# Mutating a minibinder against a Ruminococcus helix-turn-helix regulator

The target is a helix-turn-helix transcriptional regulator from Ruminococcus.

Target sequence: MPAKKITANDVISKRLRSIRAGNDITQAKIAKRLSMTQTAVSRWERQFGTMNAEQIVTYCKIIGANPEEIFAEYCRERSVRR

Starting binder sequence: RKKYYEFKKSGDFNSEEEEYYIMLDRLYYFKRNSENKEFIRDAFDDIYDMLKEDGLDDFLEILEEIL

Co-folded model of the target and the binder:
């Protein structure tokens, strides 16, 4: 019975949504500011591992997160969850 | 950096190798543009350990060139 596996993307997704919601920032606000669809913003939040560095910086700046810290946390979670 | 682009052009990464390539590309950007070097060093160390454990020597060579 394979256990459900929590990925680094899952951990980072939860952290980003928590930071965004904690600052009262909606996906719609981000989408409008960046000229993206809400679906595309949702995809970034669910699949952090696919974002490039400029996307990470831009997204984190809007929600009030430190992009270098989030990137380092992703790498750590990827490393420990091997 | 020349090895990095040549390595990318080879184009035959499986999905796990593609993830490492993306992490190296992000690390390169942050190293050149970040104010928070402590976080970038932490990221470097974790990527190094993953590549070493997986025996991905070509990726390790590229990682060392980013410094």
């Amino acid at each position: 019975m394979p256990a459900k596996k929590i990925t680094a993307n899952d951990v980072i997704s939860k952290r980003l949504r928590s930071i965004r919601a904690g600052n009262d920032i909606t996906q719609a606000k981000i989408a409008k500011r960046l000229s993206m669809t809400q679906t595309a913003v949702s995809r970034w939040e669910r699949q952090f591992g696919t974002m490039n560095a400029e996307q990470i910086v831009t997204y984190c700046k809007i929600i009030g997160a430190n992009p270098e810290e989030i990137f380092a946390e992703y790498c750590r979670e990827r490393s420990v969850r091997r | 950096r020349k090895k990095y682009y040549e390595f990318k052009k080879s184009g035959d990464f499986n999905s796990e190798e593609e993830e490492y390539y993306i992490m190296l590309d992000r690390l390169y950007y942050f190293k050149r543009n970040s104010e928070n070097k402590e976080f970038i060093r932490d990221a470097f160390d974790d990527i190094y350990d993953m590549l070493k454990e997986d025996g991905l020597d070509d990726f390790l060579e590229i990682l060392e060139e980013i410094l």

All structures and binding effects here are inferred by computation, not observed in experiments.

## Step 1: Arg26→Val

The starting binder is the first template. Its Arg26, on helix 2, hydrogen-bonds to the target's Phe48 backbone and lies against target Gly49, Asn52, Ala53, Ile56, Phe71 and Tyr74. The Arg26→Val change seems to help predicted binding.

Valine gives up the hydrogen bond but keeps target Asn52, Ala53, Ile56 and Phe71, while binder Ile22, Met23 and Tyr29 pick up target Thr50, Phe71 and Val57, respectively. A compact side chain probably lets the helix settle onto this largely nonpolar patch. This design becomes the template.

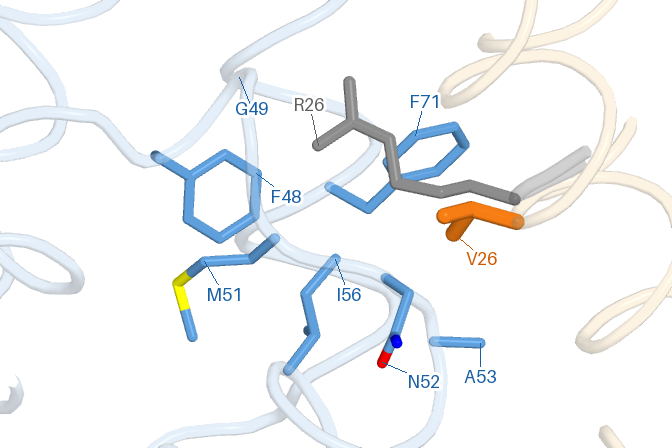
Arg26→Val, with the old side chain gray, the new one orange, and target residues including Phe48, Ile56 and Phe71 blue. The close-ups each come from a single predicted structure, whose polar contacts are dashed; the discussion ignores those that don't recur across predictions.

## Step 2: Tyr20→Gln

Binder Tyr20 rests on target Arg78 and hydrogen-bonds to target Arg82. Under Tyr20→Gln, the interface is predicted to become weaker.

Glutamine only grazes Arg78 and loses the bond to Arg82. It likely lacks the reach and flat face that suit tyrosine to these arginines. The template keeps Tyr20.

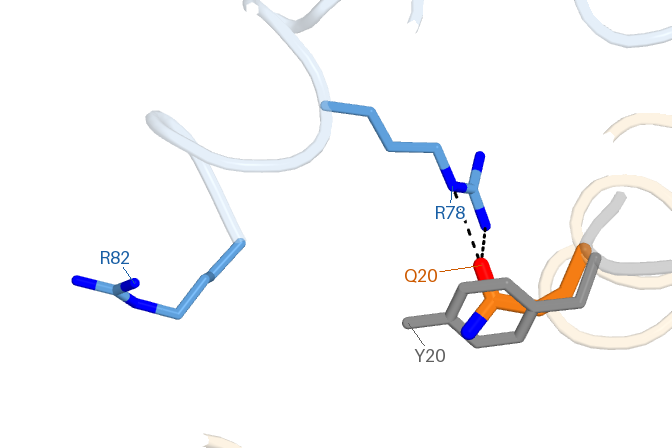
Tyr20→Gln beside target Arg78 and Arg82.

## Step 3: Ile22→Ser + Phe39→Met + Asp46→Ile

Binder Ile22 touches target Thr50. On helix 3, Phe39 covers target Glu69 and Ala72, and Asp46 meets target Cys75 and Ser79 and forms a salt bridge with Arg76. When these mutations enter the template, modelled binding is weakened.

Ser22 hardly reaches the target, Met39 shifts to target Glu68 and Glu69, and Ile46 touches Cys75 and Arg76 without the charge pairing. Small losses may add up, but no single cause stands out. The template stays.

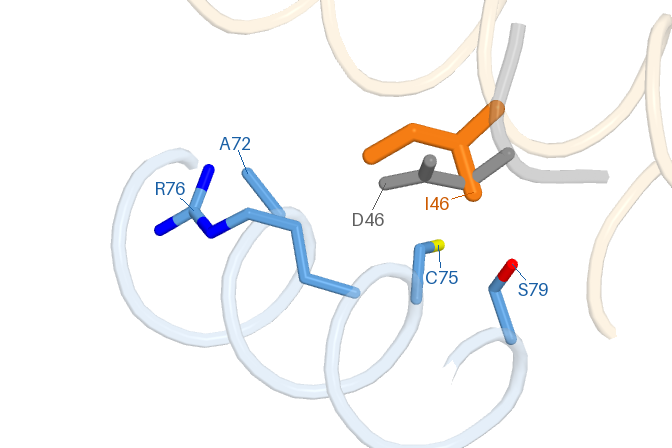
Asp46→Ile with target Ala72, Cys75, Arg76 and Ser79.

## Step 4: Asp54→Glu

Binder Asp54 forms a salt bridge with target Arg82. Predicted binding under Asp54→Glu is preserved.

The longer glutamate finds no lasting partner, which suggests this bridge is dispensable, perhaps because binder Glu53 also pairs with Arg82. The mutation is not carried forward.

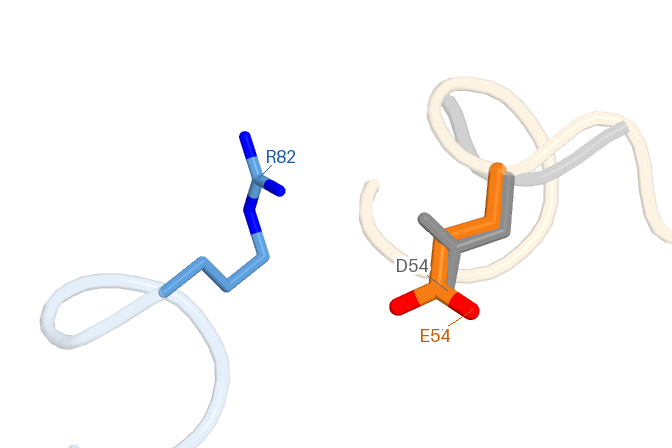
Asp54→Glu near target Arg82.

## Step 5: Phe30→Asn + Asp46→Met + Glu53→Asp

Binder Phe30 sits among target Val57, Pro67, Glu68 and Phe71, while Asp46 and Glu53 pair with target Arg76 and Arg82. Here the mutations sharply lower computed binding.

Asn30 only brushes Glu68 and Phe71, and binder Met23 and Leu27 lose Phe71. Met46 drops its salt bridge, whereas Asp53 keeps its own. Removing the ring from the nonpolar patch is the likeliest cause, though it is not tested alone. The template is unchanged.

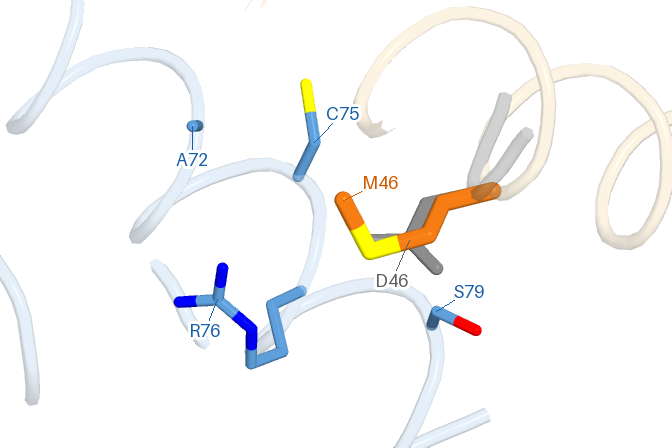
Asp46→Met with target Cys75, Arg76 and Ser79.

## Step 6: Asp46→Ser

Binder Asp46 lies against target Cys75, Arg76 and Ser79. Following Asp46→Ser, the binder is expected to bind about as strongly as before.

Serine retains only Cys75. The salt bridge to Arg76 apparently adds little, as is common when water competes for the charges. Asp46 stays in the template.

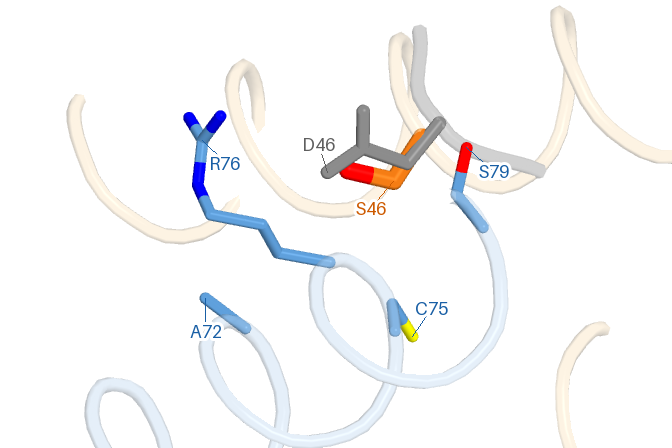
Asp46→Ser with target Cys75, Arg76 and Ser79.

## Step 7: Val26→Pro

Binder Val26 nestles against target Asn52, Ala53, Ile56 and Phe71. The Val26→Pro change seems to hurt predicted binding badly.

Proline touches the same residues, so its own contacts do not explain the drop. It lacks the backbone NH that a helix needs and may distort helix 2. Elsewhere, new hydrogen bonds form to target Ala53 and Glu68 while binder helix 3 loses some packing. The template keeps valine.

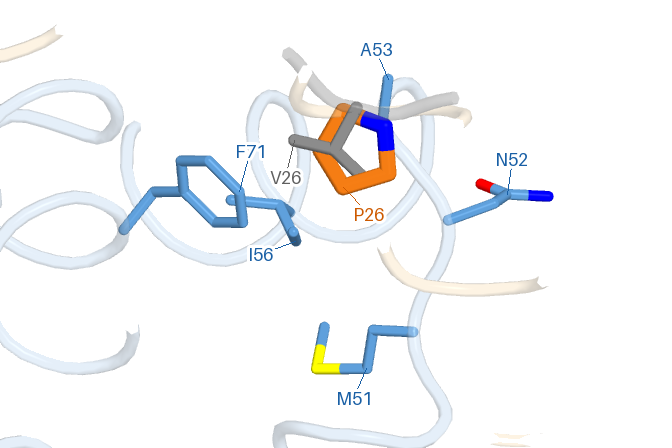
Val26→Pro among target Asn52, Ala53, Ile56 and Phe71.

## Step 8: Val26→Asn + Leu27→Met + Met50→Arg

Binder Val26 and Leu27 share target Phe71, and Met50 lies along target Arg78, Ser79 and Arg82. Under these mutations, the modelled interface becomes weaker.

Asn26 hydrogen-bonds to the target backbone at Met51 and Ala53 but loses Ile56, and Met27 still meets Phe71. Arg50 also gains bonds to the target backbone, yet brings its positive charge close to Arg82. Repulsion and the cost of burying polar groups may outweigh the new bonds. The template stands.

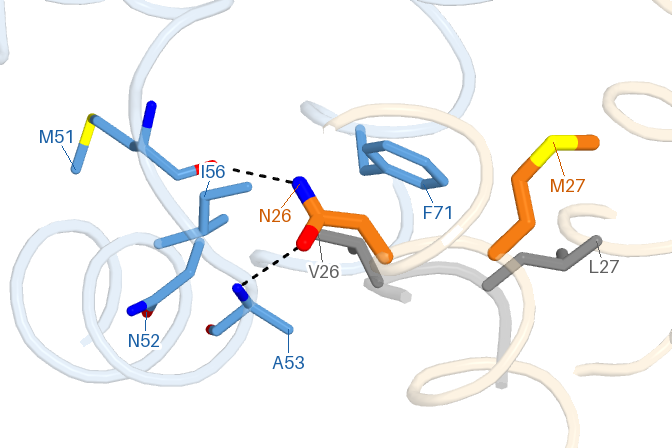
Val26→Asn + Leu27→Met with target Met51, Ala53, Ile56 and Phe71.

## Step 9: Val26→Tyr + Ala43→Val + Asp54→Glu

Binder Val26 occupies the patch around target Ile56, Ala43 touches target Phe71 and Cys75, and Asp54 pairs with target Arg82. When the mutations are introduced, predicted binding is greatly weakened.

Tyr26 reaches target Phe48 and bonds to the Met51 backbone, Val43 trades Cys75 for target Ala72, and Glu54 has no stable contact. Binder Ile22 and Leu27 lose their packing, suggesting that added bulk at 26, 43 or both displaces neighbours. Nothing is carried forward.

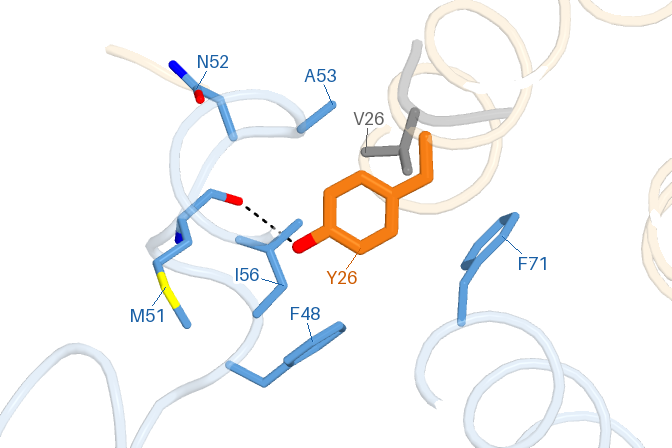
Val26→Tyr with target Phe48, Met51, Ile56 and Phe71.

## Step 10: Asp46→Asn

Binder Asp46 pairs with target Arg76 and touches Cys75 and Ser79 on the same target helix. Computed binding under Asp46→Asn is preserved.

Asparagine keeps the packing without the charge, again implying that the salt bridge matters little. The template does not change.

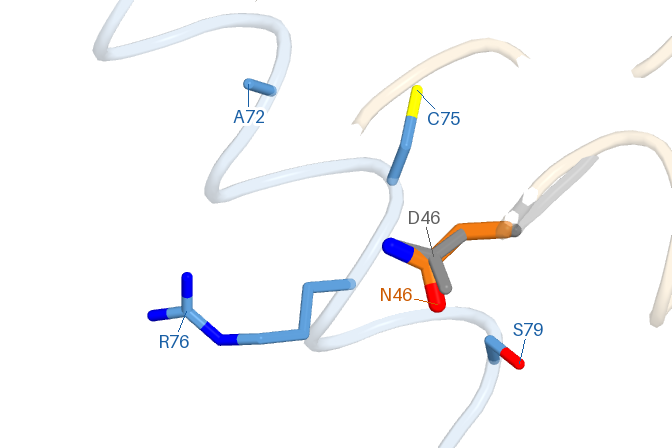
Asp46→Asn with target Cys75, Arg76 and Ser79.

## Step 11: Asp46→Phe + Ile47→Val + Glu53→Phe

Binder Asp46 and Glu53 pair with target Arg76 and Arg82, and Ile47 touches target Cys75. Here the mutations keep predicted binding steady.

Phe46 lies on Cys75 and Arg76, Val47 holds Cys75, and Phe53 leans on Arg82. Aromatic packing against the arginines may make up for the lost salt bridges, or these positions may simply be tolerant. The template is retained.

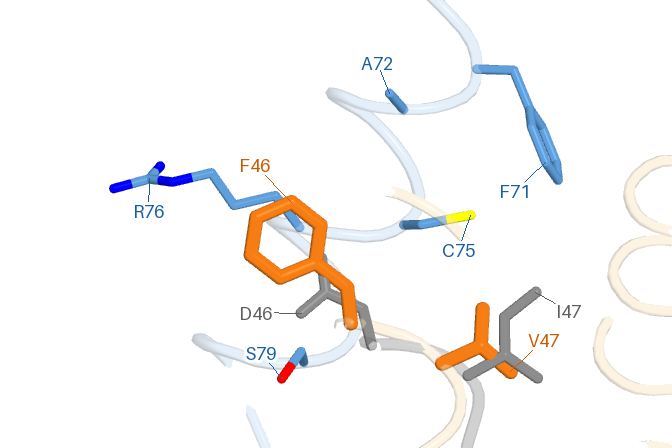
Asp46→Phe + Ile47→Val with target Phe71, Cys75 and Arg76.

## Step 12: Val26→Thr

Binder Val26 contacts target Asn52, Ala53, Ile56 and Phe71. Following Val26→Thr, the binder is predicted to bind about as strongly as before.

Threonine keeps only Ala53 and Phe71. It shares valine's small, branched shape, so fit may matter more here than being wholly nonpolar. Valine remains in the template.

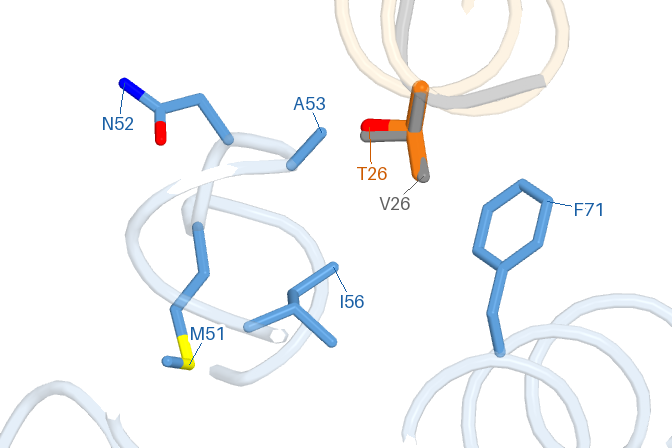
Val26→Thr among target Asn52, Ala53, Ile56 and Phe71.

## Step 13: Glu19→Ala + Ala43→Gln + Asp54→Glu

Binder Glu19 touches target Gly49, hydrogen-bonds to Tyr74 and pairs with Arg78. Binder Ala43 faces target Phe71 and Cys75, and Asp54 pairs with target Arg82. The combined change seems to hurt modelled binding severely.

The binder can no longer be placed reliably on the target, so its new contacts are unknown. Since Asp54→Glu alone is neutral, suspicion falls on losing Glu19's polar bonds, crowding by Gln43, or both. The template stays.

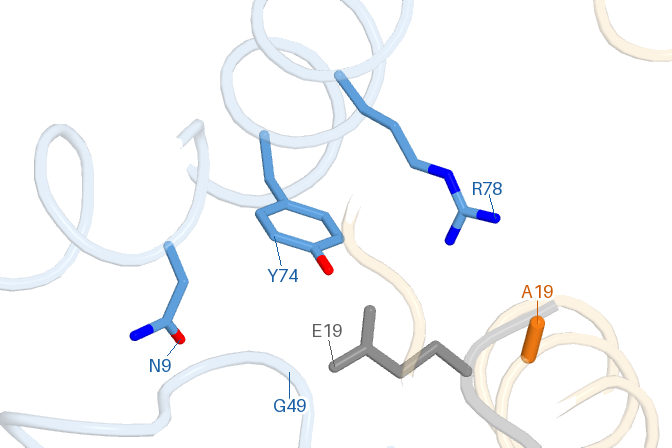
Glu19→Ala with target Asn9, Gly49, Tyr74 and Arg78.

## Step 14: Ile22→Ser + Ala43→Thr + Asp46→Val

Binder Ile22 meets target Thr50, Ala43 faces target Phe71 and Cys75, and Asp46 pairs with target Arg76. Under these mutations, the interface is expected to become neither stronger nor weaker.

Ser22 skims the target from Gly49 to Met51, Thr43 keeps alanine's partners, and Val46 touches Cys75 and Arg76. Target Phe71 loses binder Leu27 but gains binder Phe39, so the changes may balance out. None is adopted.

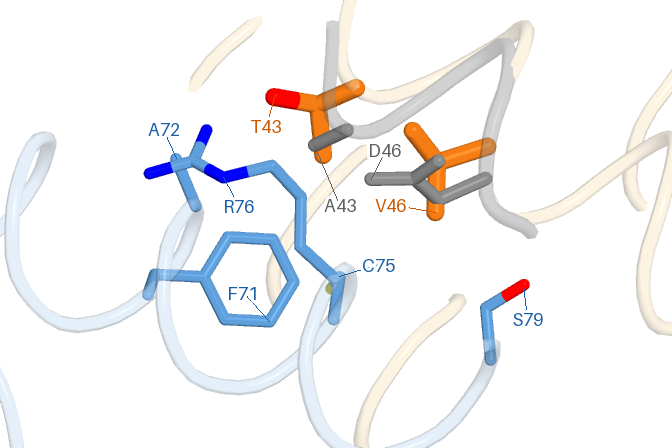
Asp46→Val + Ala43→Thr with target Phe71, Cys75 and Arg76.

## Step 15: Val26→Ile + Tyr29→Phe + Met50→Gln

Binder Val26 sits by target Asn52 and Ile56, Tyr29 covers target Ala53 and Val57, and Met50 spans target Arg78, Ser79 and Arg82. When these mutations enter the template, computed binding is much weakened.

The binder shifts on the target. Ile26 loses Asn52, Phe29 keeps tyrosine's partners, and Gln50 makes only glancing contact with Ser79. Extra bulk at 26 or lost methionine packing could be responsible, but the effects cannot be separated. The template stands.

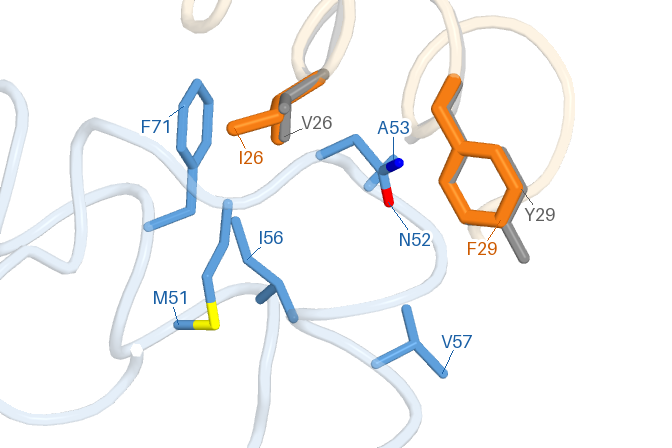
Val26→Ile + Tyr29→Phe with target Ala53, Ile56, Val57 and Phe71.

## Step 16: Tyr20→Arg + Val26→Phe + Ile47→Met

Binder Tyr20 engages target Arg78 and Arg82, Val26 fits against target Ile56 and Phe71, and Ile47 touches target Cys75. Predicted binding under these mutations is severely impaired.

No dependable structure of the complex emerges, so contacts offer no explanation. Plausibly, Arg20 repels the target's arginines and Phe26 is too large for its site. The template is unchanged.

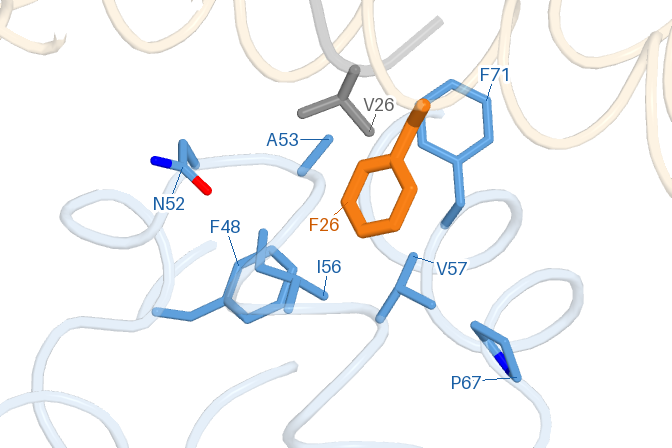
Val26→Phe with target Phe48, Ile56, Val57 and Phe71.

## Step 17: Ile22→Arg + Phe39→Met + Ala43→Thr

Binder Ile22 touches target Thr50, Phe39 covers target Glu69 and Ala72, and Ala43 faces target Phe71 and Cys75. Here the mutations raise predicted binding.

Arg22 keeps Thr50 and adds a hydrogen bond to the target's Gly49 backbone. Met39 extends its packing to target Glu68, Thr43 holds alanine's contacts, and binder Tyr20 gains a hydrogen bond to target Arg78. Arg22 is a tempting explanation, since Met39 and Thr43 each appear in earlier combinations that bring no gain, but no variant isolates it. All three mutations join the template.

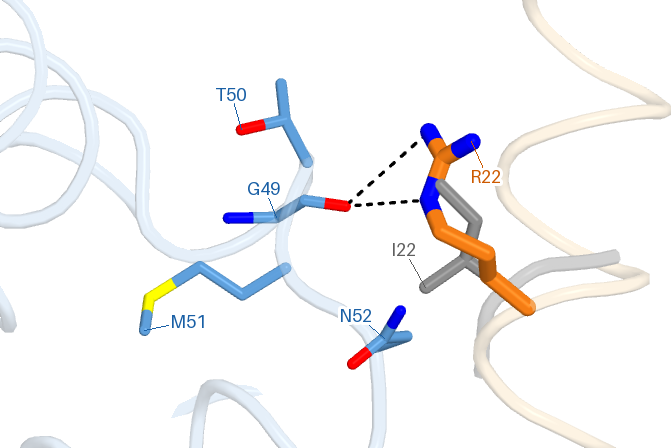
Ile22→Arg beside target Gly49, Thr50, Met51 and Asn52.

## Step 18: Leu27→Thr

In the new template, binder Leu27 presses on target Phe71. Following Leu27→Thr, the binder is predicted to bind far more weakly.

Threonine scarcely reaches the ring, and binder Glu19 and Tyr20 lose their hydrogen bonds to target Tyr74 and Arg78. Leucine's longer nonpolar side chain probably helps seat helix 2 as a whole. The template keeps Leu27.

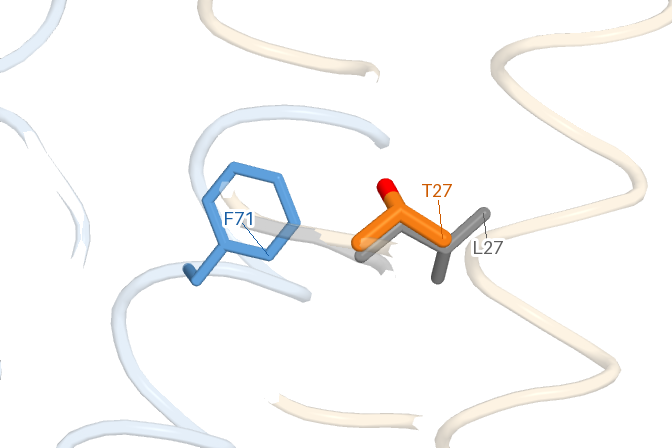
Leu27→Thr beside target Phe71.

## The resulting design

The best design comes from step 17. It carries Ile22→Arg + Arg26→Val + Phe39→Met + Ala43→Thr and is predicted to bind better than the starting binder, with a confidently modelled interface.

Final binder sequence: RKKYYEFKKSGDFNSEEEEYYRMLDVLYYFKRNSENKEMIRDTFDDIYDMLKEDGLDDFLEILEEIL

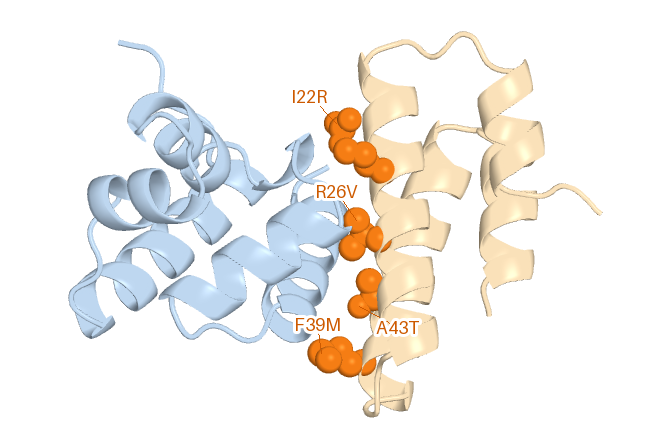
The whole final complex, with the target pale blue, the binder pale orange, and side chains that differ from the start as orange spheres.

## What this target wants from a binder

The predictions favor close nonpolar packing around target Phe71, Ile56 and Val57, supplied by binder Val26, Leu27, Tyr29 and Phe30. Position 26 suits a small branched residue, valine or threonine. Position 27 appears to need leucine's reach, and position 30 probably needs its ring. Alanine or threonine fits at binder position 43, facing target Phe71 and Cys75.

Near target Arg78 and Arg82, the predictions favor tyrosine at binder position 20. Support for keeping binder Glu19 and Met50 comes only from combined mutations, as does that for Arg22, Met39 and Thr43. The salt bridges from binder positions 46, 53 and 54 look replaceable.

The predictions argue against proline or arginine at binder position 26, and against shorter polar residues at 20 and 27. With less certainty, they also disfavor aromatic bulk at 26, a small polar residue at 30, a long side chain at 43, and positive charge beside the target's arginines.